User: The target is UDP-2,3-diacylglucosamine hydrolase: MKHSYFISDLHLSETQPELTALFVDFMQNLAPQAERLYILGDLFDFWIGDDEQSALIQQVKDLIKFVSDQGVQCYFQHGNRDFLIGERFSKETGAQLLPDYQLITLYDKKILLCHGDTLCIDDEAYQQFRRRVHQKWLQRLFLCLPLKVRVIIAEKIRAKSNQDKQAKSQEIMDVNQAFTAEKVQEFGVNLLIHGHTHREAIHQQEEFTRIVLGDWRKNYASILKMDESGEFGFIKD

The starting minibinder is: MTPAEKIFAGVQKFASPRHRRRARREMRRTGGKLDSFAELVELFRGLTSEELAEVLYWLMVER

This is the structural model for those sequences.
Amino acid sequence: MKHSYFISDLHLSETQPELTALFVDFMQNLAPQAERLYILGDLFDFWIGDDEQSALIQQVKDLIKFVSDQGVQCYFQHGNRDFLIGERFSKETGAQLLPDYQLITLYDKKILLCHGDTLCIDDEAYQQFRRRVHQKWLQRLFLCLPLKVRVIIAEKIRAKSNQDKQAKSQEIMDVNQAFTAEKVQEFGVNLLIHGHTHREAIHQQEEFTRIVLGDWRKNYASILKMDESGEFGFIKD
Amino acid sequence: MTPAEKIFAGVQKFASPRHRRRARREMRRTGGKLDSFAELVELFRGLTSEELAEVLYWLMVER
């Protein structure tokens, strides 16, 4: 039976090898059997440019390339941590880059895909930060910096982000319900899949179904499976 | 503010007196009309790694 997988918010880093082990297991044992694999952002804890080299980055790229070579259609949508993933990564892995909002048709369903960070409009500080770092001229300047300088900046941003989260309520960091409904209606769908908020769930809302991809944790990989019959659910291990 | 004005403000805040003066001369020479990417990069010429990191972090997070 044909099926496809959706994942996000793995936040892979060298400091959490347990998460990398879960990714290796998924990419070796499950992903090669899928028709499509969608990665809806925050695959990496932080991405500073396609020219960064590390054992972890090479391992992840090799795994995605392996799955692509098995005939799986791989897609990557930018998250708030890895929005600088670009064309070199796409070429090396075979994954196609998706825009911030992507309408797809899969198994006779129209589905809207996004990372989810743009739905959190009540988090005004984050939205302002996002607008600043998505400016193309600023991204070009950052990518021209020596890698060591980019690492310094990334470390400072990560520390600031962690500090700010401790001061924010869970409510303001969640999606805004009215804005989310407006986006779903704008694209004319009744199914939305997103990540970012980490609260794995399937919400049956008034006009649409909203599926939230969870984050990956020690001993738990949040993986949504959809099959050709139109059934979907999170894989239980 | 334009990209040039934002970069210039950062250079004035974090760079050495020598580099601040150089950036002022460049802004005066161009009339503040630095439209190409290469022209924007000239405002950073000579900055140390620490100064570059300070300016870029400020542009991304605090400005």
């Amino acid at each position: 039976m044909k099926h496809s997988y959706f994942i996000s918010d793995l936040h892979l880093s060298e400091t959490q090898p347990e998460l990398t082990a879960l990714f290796v297991d998924f990419m070796q044992n499950l992903a090669p059997q899928a028709e499509r694999l969608y990665i809806l952002g925050d695959l990496f804890d932080f991405w500073i440019g396609d020219d960064e080299q590390s054992a972890l980055i090479q391992q992840v790229k090799d795994l995605i390339k392996f799955v692509s070579d098995q005939g799986v259609q791989c897609y990557f949508q930018h998250g708030n941590r890895d929005f600088l993933i670009g064309e070199r990564f796409s070429k090396e892995t075979g994954a196609q880059l998706l825009p911030d909002y992507q309408l797809i048709t899969l198994y006779d369903k129209k589905i809207l895909l996004c990372h989810g960070d743009t739905l959190c409009i009540d988090d005004e500080a984050y939205q302002q930060f996002r607008r600043r770092v998505h400016q193309k001229w600023l991204q070009r300047l950052f990518l021209c910096l020596p890698l060591k300088v980019r690492v310094i900046i990334a470390e400072k941003i990560r520390a600031k982000s962690n500090q700010d989260k401790q001061a924010k309520s869970q409510e303001i960091m969640d999606v805004n319900q009215a804005f989310t409904a407006e986006k779903v209606q704008e694209f004319g769908v009744n199914l939305l899949i997103h990540g970012h908020t980490h609260r794995e769930a399937i919400h049956q809302q008034e006009e649409f179904t909203r599926i939230v991809l969870g984050d990956w944790r020690k001993n738990y990989a949040s993986i949504l499976k959809m099959d050709e019959s139109g059934e979907f659910g999170f894989i239980k291990d | 503010m334009t990209p040039a004005e934002k970069i210039f403000a950062g250079v004035q805040k974090f760079a050495s007196p020598r580099h601040r003066r150089r950036a002022r001369r460049e802004m005066r020479r161009t009339g503040g009309k630095l439209d190409s990417f290469a022209e924007l990069v000239e405002l950073f010429r000579g900055l140390t790694s620490e100064e570059l990191a300070e300016v870029l972090y400020w542009l991304m997070v605090e400005r």

Expert: All structures and outcomes here are model predictions, untested by experiment.

User: Consider binder mutations Leu59→Trp/Val61→Gln. Leu59 touches target Leu138, while Val61 meets target Phe129 and Lys160 and makes a backbone hydrogen bond to Arg132. Does the pair raise, lower or preserve binding?

Expert: It lowers predicted binding sharply. No reliable bound arrangement emerges, so contacts cannot show which mutation is responsible.

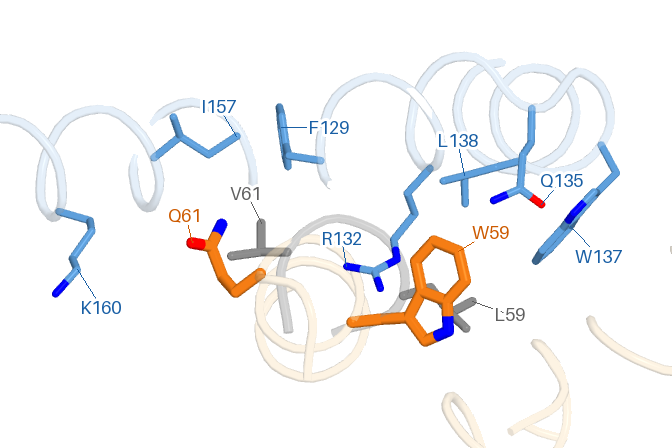
Leu59→Trp/Val61→Gln near target Phe129 and Leu138, with old side chains gray, new ones orange and target residues blue. In every panel, a dashed line is a polar contact in that particular model; the discussion ignores those that don't recur across predictions.

User: Can Phe37→Asp/Leu40→Trp/Val61→Asp out-bind the start? Phe37 lies against target Arg140, Leu141 and Cys144, Leu40 lacks a steady partner, and Val61 touches target Phe129 and Lys160.

Expert: No, it is predicted to fall short. Trp40 reaches target Trp137, Arg140 and Leu141, but Asp37 keeps only Cys144 and Asp61 only its backbone bond. Aspartate probably suits these greasy patches poorly.

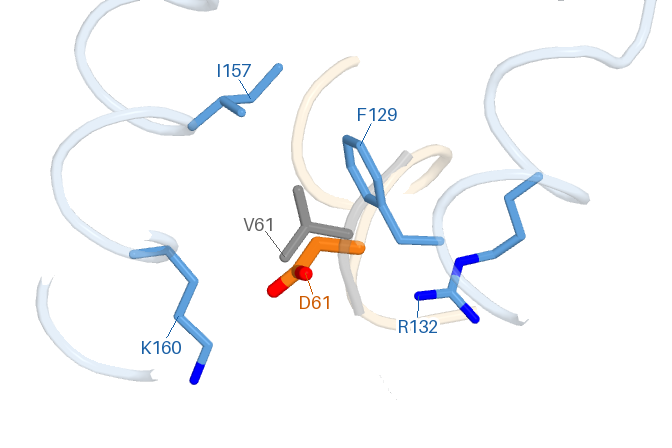
Val61→Asp beside target Phe129, Arg132 and Lys160.

User: How is binding affected by Met60→Ile? This helix 4 methionine nestles against target Val133, Leu138 and Phe142.

Expert: Negatively, in the prediction. Isoleucine keeps Leu138 but trades the others for target Phe129 and Ile157. The longer, flexible methionine seems to fit better.

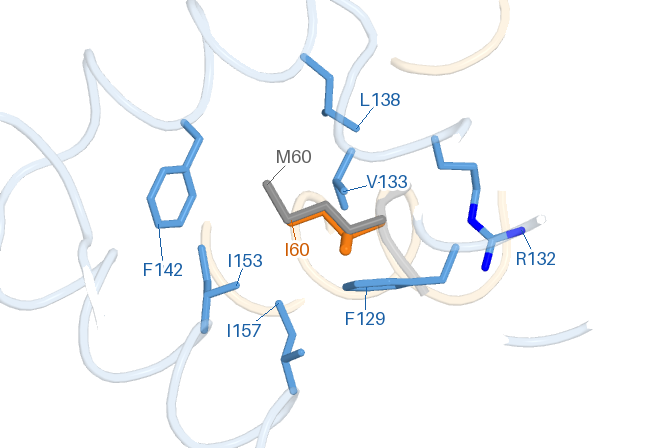
Met60→Ile among target Phe129, Val133, Leu138 and Phe142.

User: Does binding drop after Pro3→Met/Ile7→Leu/Phe37→Asp? Pro3 and Ile7 touch target Trp137, and Ile7 and Phe37 share target Leu141.

Expert: Yes, modelled binding drops steeply. Met3 and Leu7 retain their partners, while Asp37 swaps its packing for a salt bridge to target Arg140. That bridge probably cannot replace the hydrophobic contact, though the other mutations may contribute.

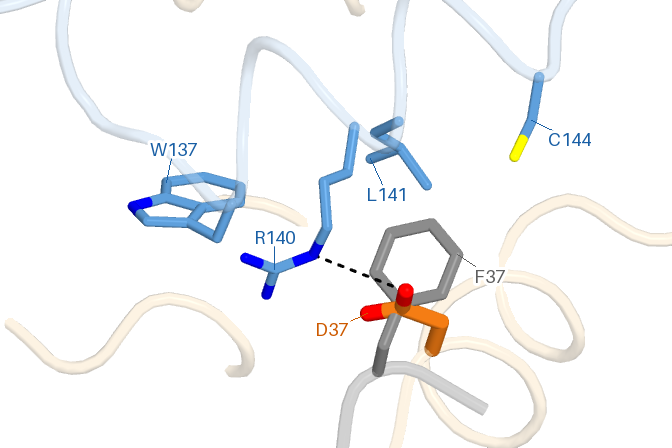
Phe37→Asp facing target Arg140, Leu141 and Cys144.

User: Would Arg29→Lys/Ala38→Glu mature affinity? Neither original residue, in helices 2 and 3 respectively, steadily contacts the target.

Expert: No, predicted affinity stays flat. Lys29 remains out of contact and Glu38 only grazes target Arg140, so both seem peripheral.

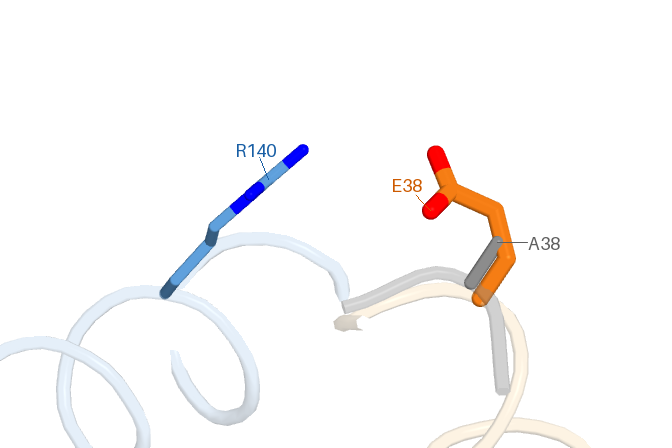
Ala38→Glu near target Arg140.

User: Consider Pro3→Asn/Phe37→Pro, replacing contacts with target Trp137 and the Arg140 patch respectively. Does it raise, lower or preserve binding?

Expert: It preserves predicted binding. Asn3 adds a hydrogen bond to Trp137, while Pro37 touches only Arg140. The new bond might offset the lost packing, or neither may matter much.

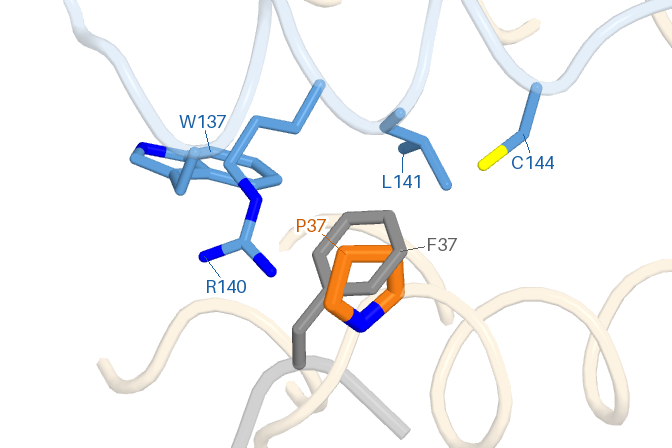
Phe37→Pro beside target Arg140, Leu141 and Cys144.

User: Can Ser49→Tyr/Arg63→Tyr out-bind the start? Ser49 only brushes target Val149, as Arg63 does target Arg132.

Expert: No, the prediction is a tie. Tyr49 covers target Pro146, Lys148 and Val149, and Tyr63 stays marginal. Binder Phe37 and Leu52 lose contacts, perhaps cancelling any gain.

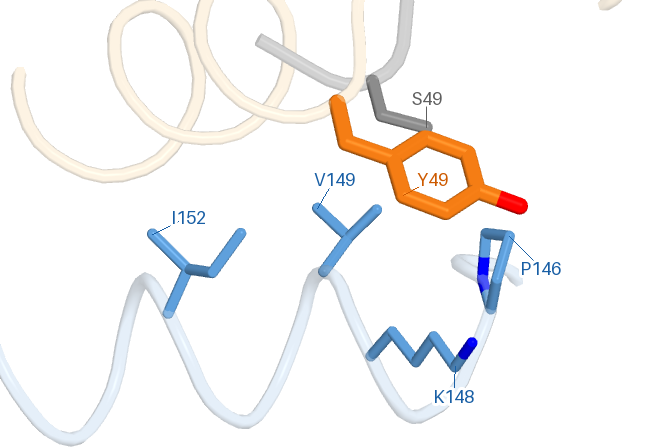
Ser49→Tyr against target Pro146, Lys148 and Val149.

User: How is binding affected by Pro3→Ile, where helix 1 leans on target Trp137?

Expert: Hardly at all, as modelled. Isoleucine rests on the same ring, suggesting that this contact does not require proline.

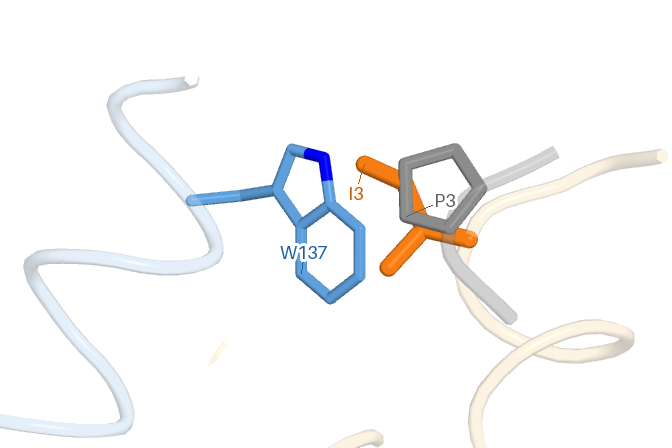
Pro3→Ile next to target Trp137.

User: Does binding go down after Arg63→Leu? This terminal arginine only skims target Arg132.

Expert: No, predicted binding goes up, making this variant the current lead. Leu63 also hardly meets Arg132, so direct contacts don't explain it. Relieving repulsion between arginines may help, but the earlier Tyr63 variant also removes that charge and only ties.

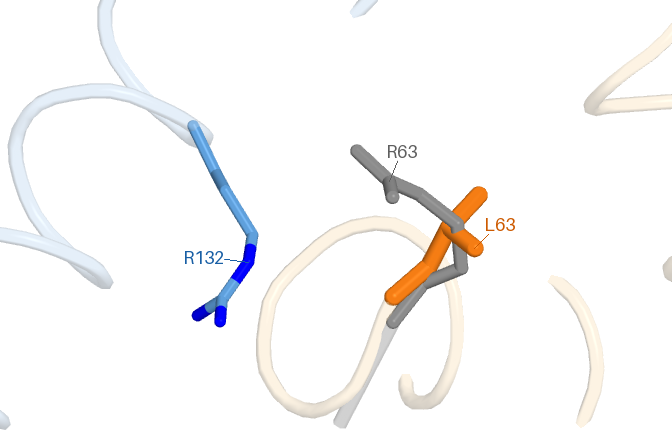
Arg63→Leu near target Arg132.

User: Would adding Ser49→Asp/Leu52→Ile/Glu54→Asp mature affinity? In helix 4, Ser49 grazes target Lys148, Leu52 touches target Leu145 and Val149, and Glu54 pairs with target Lys156.

Expert: Yes, predicted affinity rises slightly, and all three join the current lead. Asp49 forms a salt bridge with Lys148, while Ile52 and Asp54 keep the existing partners. The new charge pair is a plausible cause, though it is not isolated.

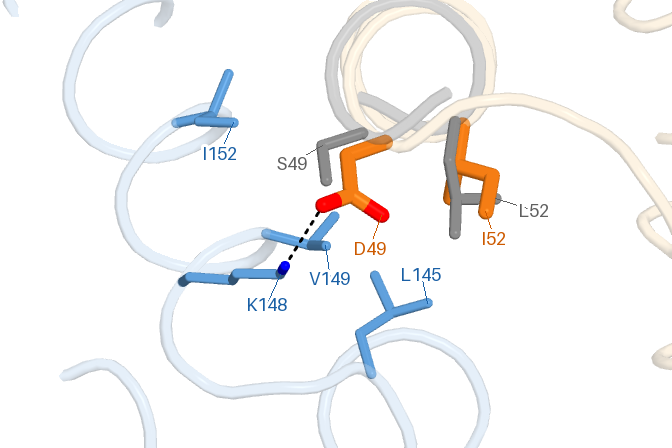
Ser49→Asp/Leu52→Ile beside target Leu145, Lys148 and Val149.

User: Consider Ile7→Val/Phe37→Pro. Ile7 touches target Trp137, and Phe37 covers target Arg140, Leu141 and Cys144. Does binding rise, fall or hold?

Expert: It is predicted to rise, and this becomes the current lead. Val7 keeps Trp137, and Pro37 keeps Arg140 and Cys144. Binder Leu40 now reaches Trp137 and binder Phe44 reaches target Leu145, so the smaller side chains may together let their neighbours settle closer.

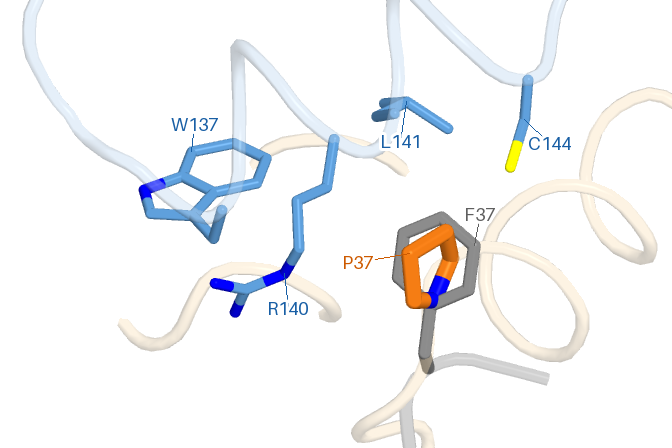
Phe37→Pro near target Trp137, Arg140 and Cys144.

User: Can Pro37→Trp/Phe44→Ile/Leu56→Val out-bind the current lead? Pro37 meets target Arg140 and Cys144. Phe44 and Leu56 both cover target Leu141 and Leu145.

Expert: No, it falls short in the prediction. Trp37 adds Leu141, but Ile44 scarcely reaches either leucine and Val56 retains only target Ile153. The shorter side chains probably leave this hydrophobic surface poorly covered.

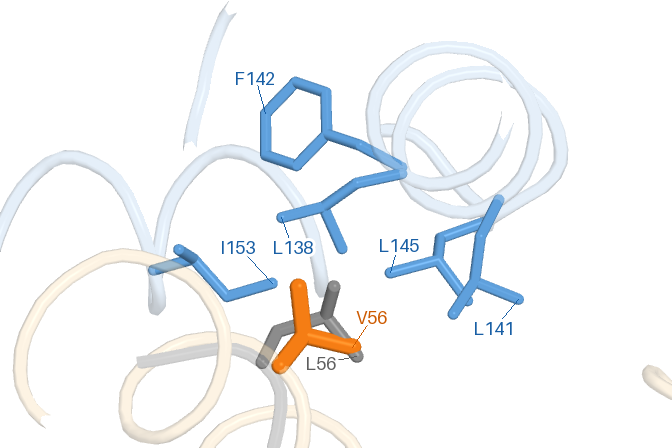
Leu56→Val among target Leu141, Leu145 and Ile153.

User: How is binding affected by Leu56→Tyr/Val61→Ile? Leu56 sits against target Leu141, Leu145 and Ile153, and Val61 against target Phe129 and Lys160.

Expert: Computed binding barely moves. Tyr56 adds target Phe142 and Leu138, hydrogen bonding to the latter's backbone. Ile61 loses Lys160 and binder Met60 loses Leu138, so gains and losses may balance.

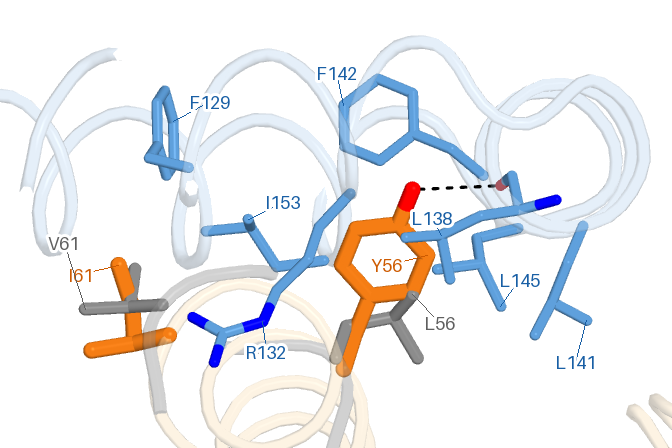
Leu56→Tyr/Val61→Ile with target Phe129, Leu138 and Phe142.

User: Does binding fall after Leu59→Tyr? Leu59 now contacts target Trp137 and Leu138.

Expert: No, it is predicted to stay level. Tyrosine keeps both, reaches target Arg132 and hydrogen bonds to target Gln135. Binder Leu40, Leu56 and Met60 give up some contacts, which may offset that.

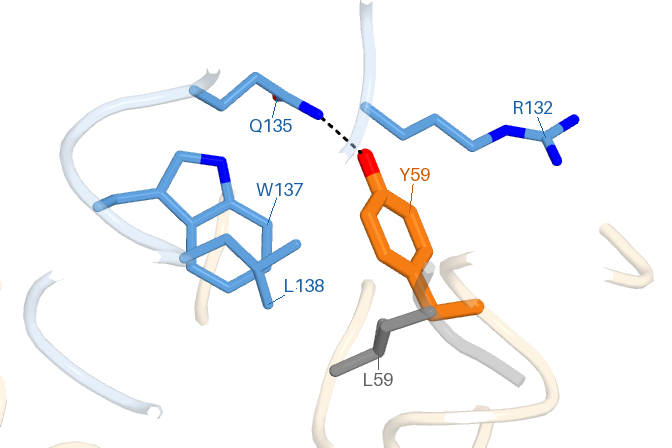
Leu59→Tyr beside target Gln135, Trp137 and Leu138.

User: Would Pro3→Leu/Leu63→Tyr mature affinity? Pro3 rests on target Trp137, and Leu63 just brushes target Arg132.

Expert: No, it erodes predicted affinity. Leu3 keeps Trp137 and Tyr63 gains a backbone hydrogen bond to Arg132, but binder Val7 and Leu40 come off Trp137. Looser packing around that ring may be the cost.

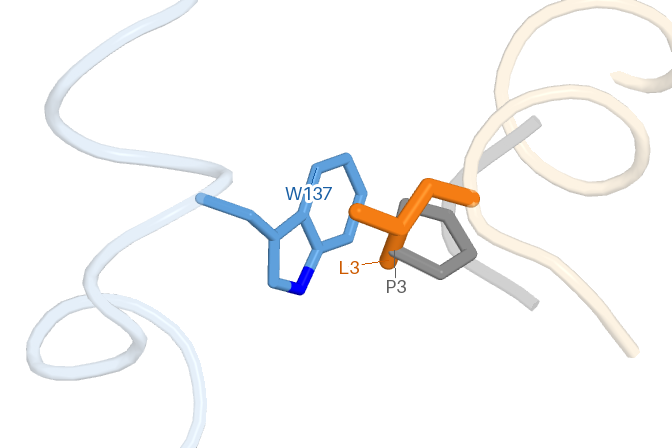
Pro3→Leu against target Trp137.

User: Consider Pro37→Leu/Tyr57→Phe. Pro37 touches target Arg140 and Cys144, and Tyr57 lies along target Lys156, Ile157 and Lys160. Is binding raised, lowered or preserved?

Expert: Preserved, by prediction. Leu37 adds target Leu141, and Phe57 keeps all of tyrosine's partners, suggesting that the ring matters more than the hydroxyl.

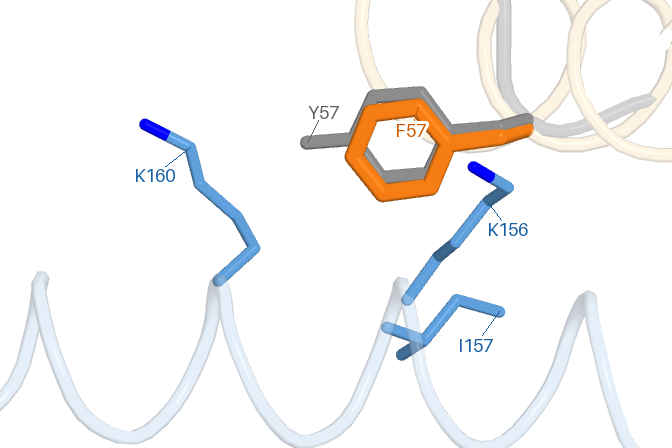
Tyr57→Phe along target Lys156, Ile157 and Lys160.

User: Can Leu40→Glu/Asp49→Trp/Tyr57→Glu out-bind the current lead? Leu40 touches target Trp137, Asp49 pairs with target Lys148, and Tyr57 spans target Lys156, Ile157 and Lys160.

Expert: No, its expected binding is weaker. Glu40 hardly reaches Trp137, Trp49 trades the salt bridge for packing, and Glu57 loses Lys160. Acids replacing packing residues and the lost charge pair could each contribute.

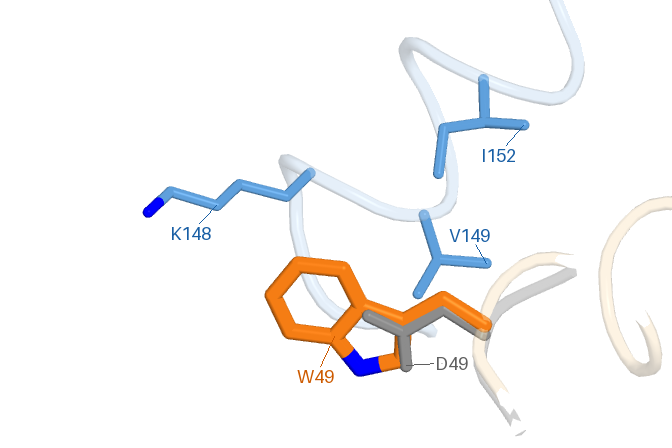
Asp49→Trp beside target Lys148, Val149 and Ile152.

User: Which variant is best overall?

Expert: The one carrying Ile7→Val/Phe37→Pro/Ser49→Asp/Leu52→Ile/Glu54→Asp/Arg63→Leu. It is predicted to bind far better than the start, with a confidently modelled interface.

Its sequence is: MTPAEKVFAGVQKFASPRHRRRARREMRRTGGKLDSPAELVELFRGLTDEEIADVLYWLMVEL

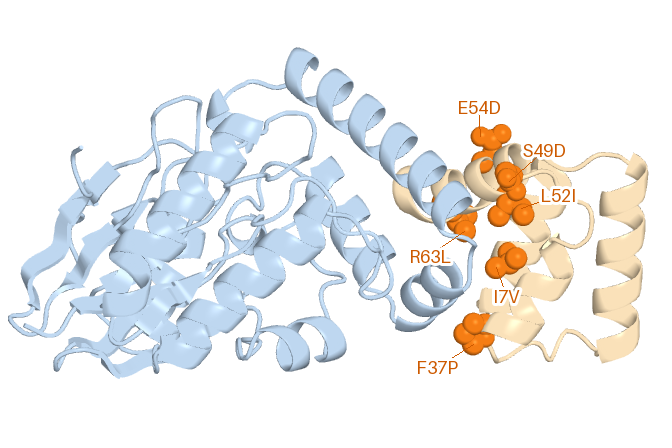
The whole final complex, with the target pale blue, the binder pale orange and side chains that differ from the start as orange spheres.

User: What does this target want from a binder?

Expert: The predictions favor a hydrophobic face on binder helix 4, edged with acids. That means flexible methionine at 60, leucine or tyrosine at 56 and 59, an aromatic ring at 57, and branched aliphatic residues at 52 and 61. Binder Asp49 pairs with target Lys148, and binder Glu50 and Asp54 with target Lys156.

From helices 1 and 3, binder Pro3, Val7 and Leu40 gather around target Trp137, while binder Phe44 covers target Leu141 and Leu145. Position 37 accepts several nonpolar residues, with proline favored alongside Val7. Leucine is preferred at 63 despite making little contact.

The predictions disfavor isoleucine at 60, along with variants that put aspartate at 37, polar residues at 61, glutamate at 40 and 57, or shorter side chains at 44 and 56, though those mutations appear only in combinations.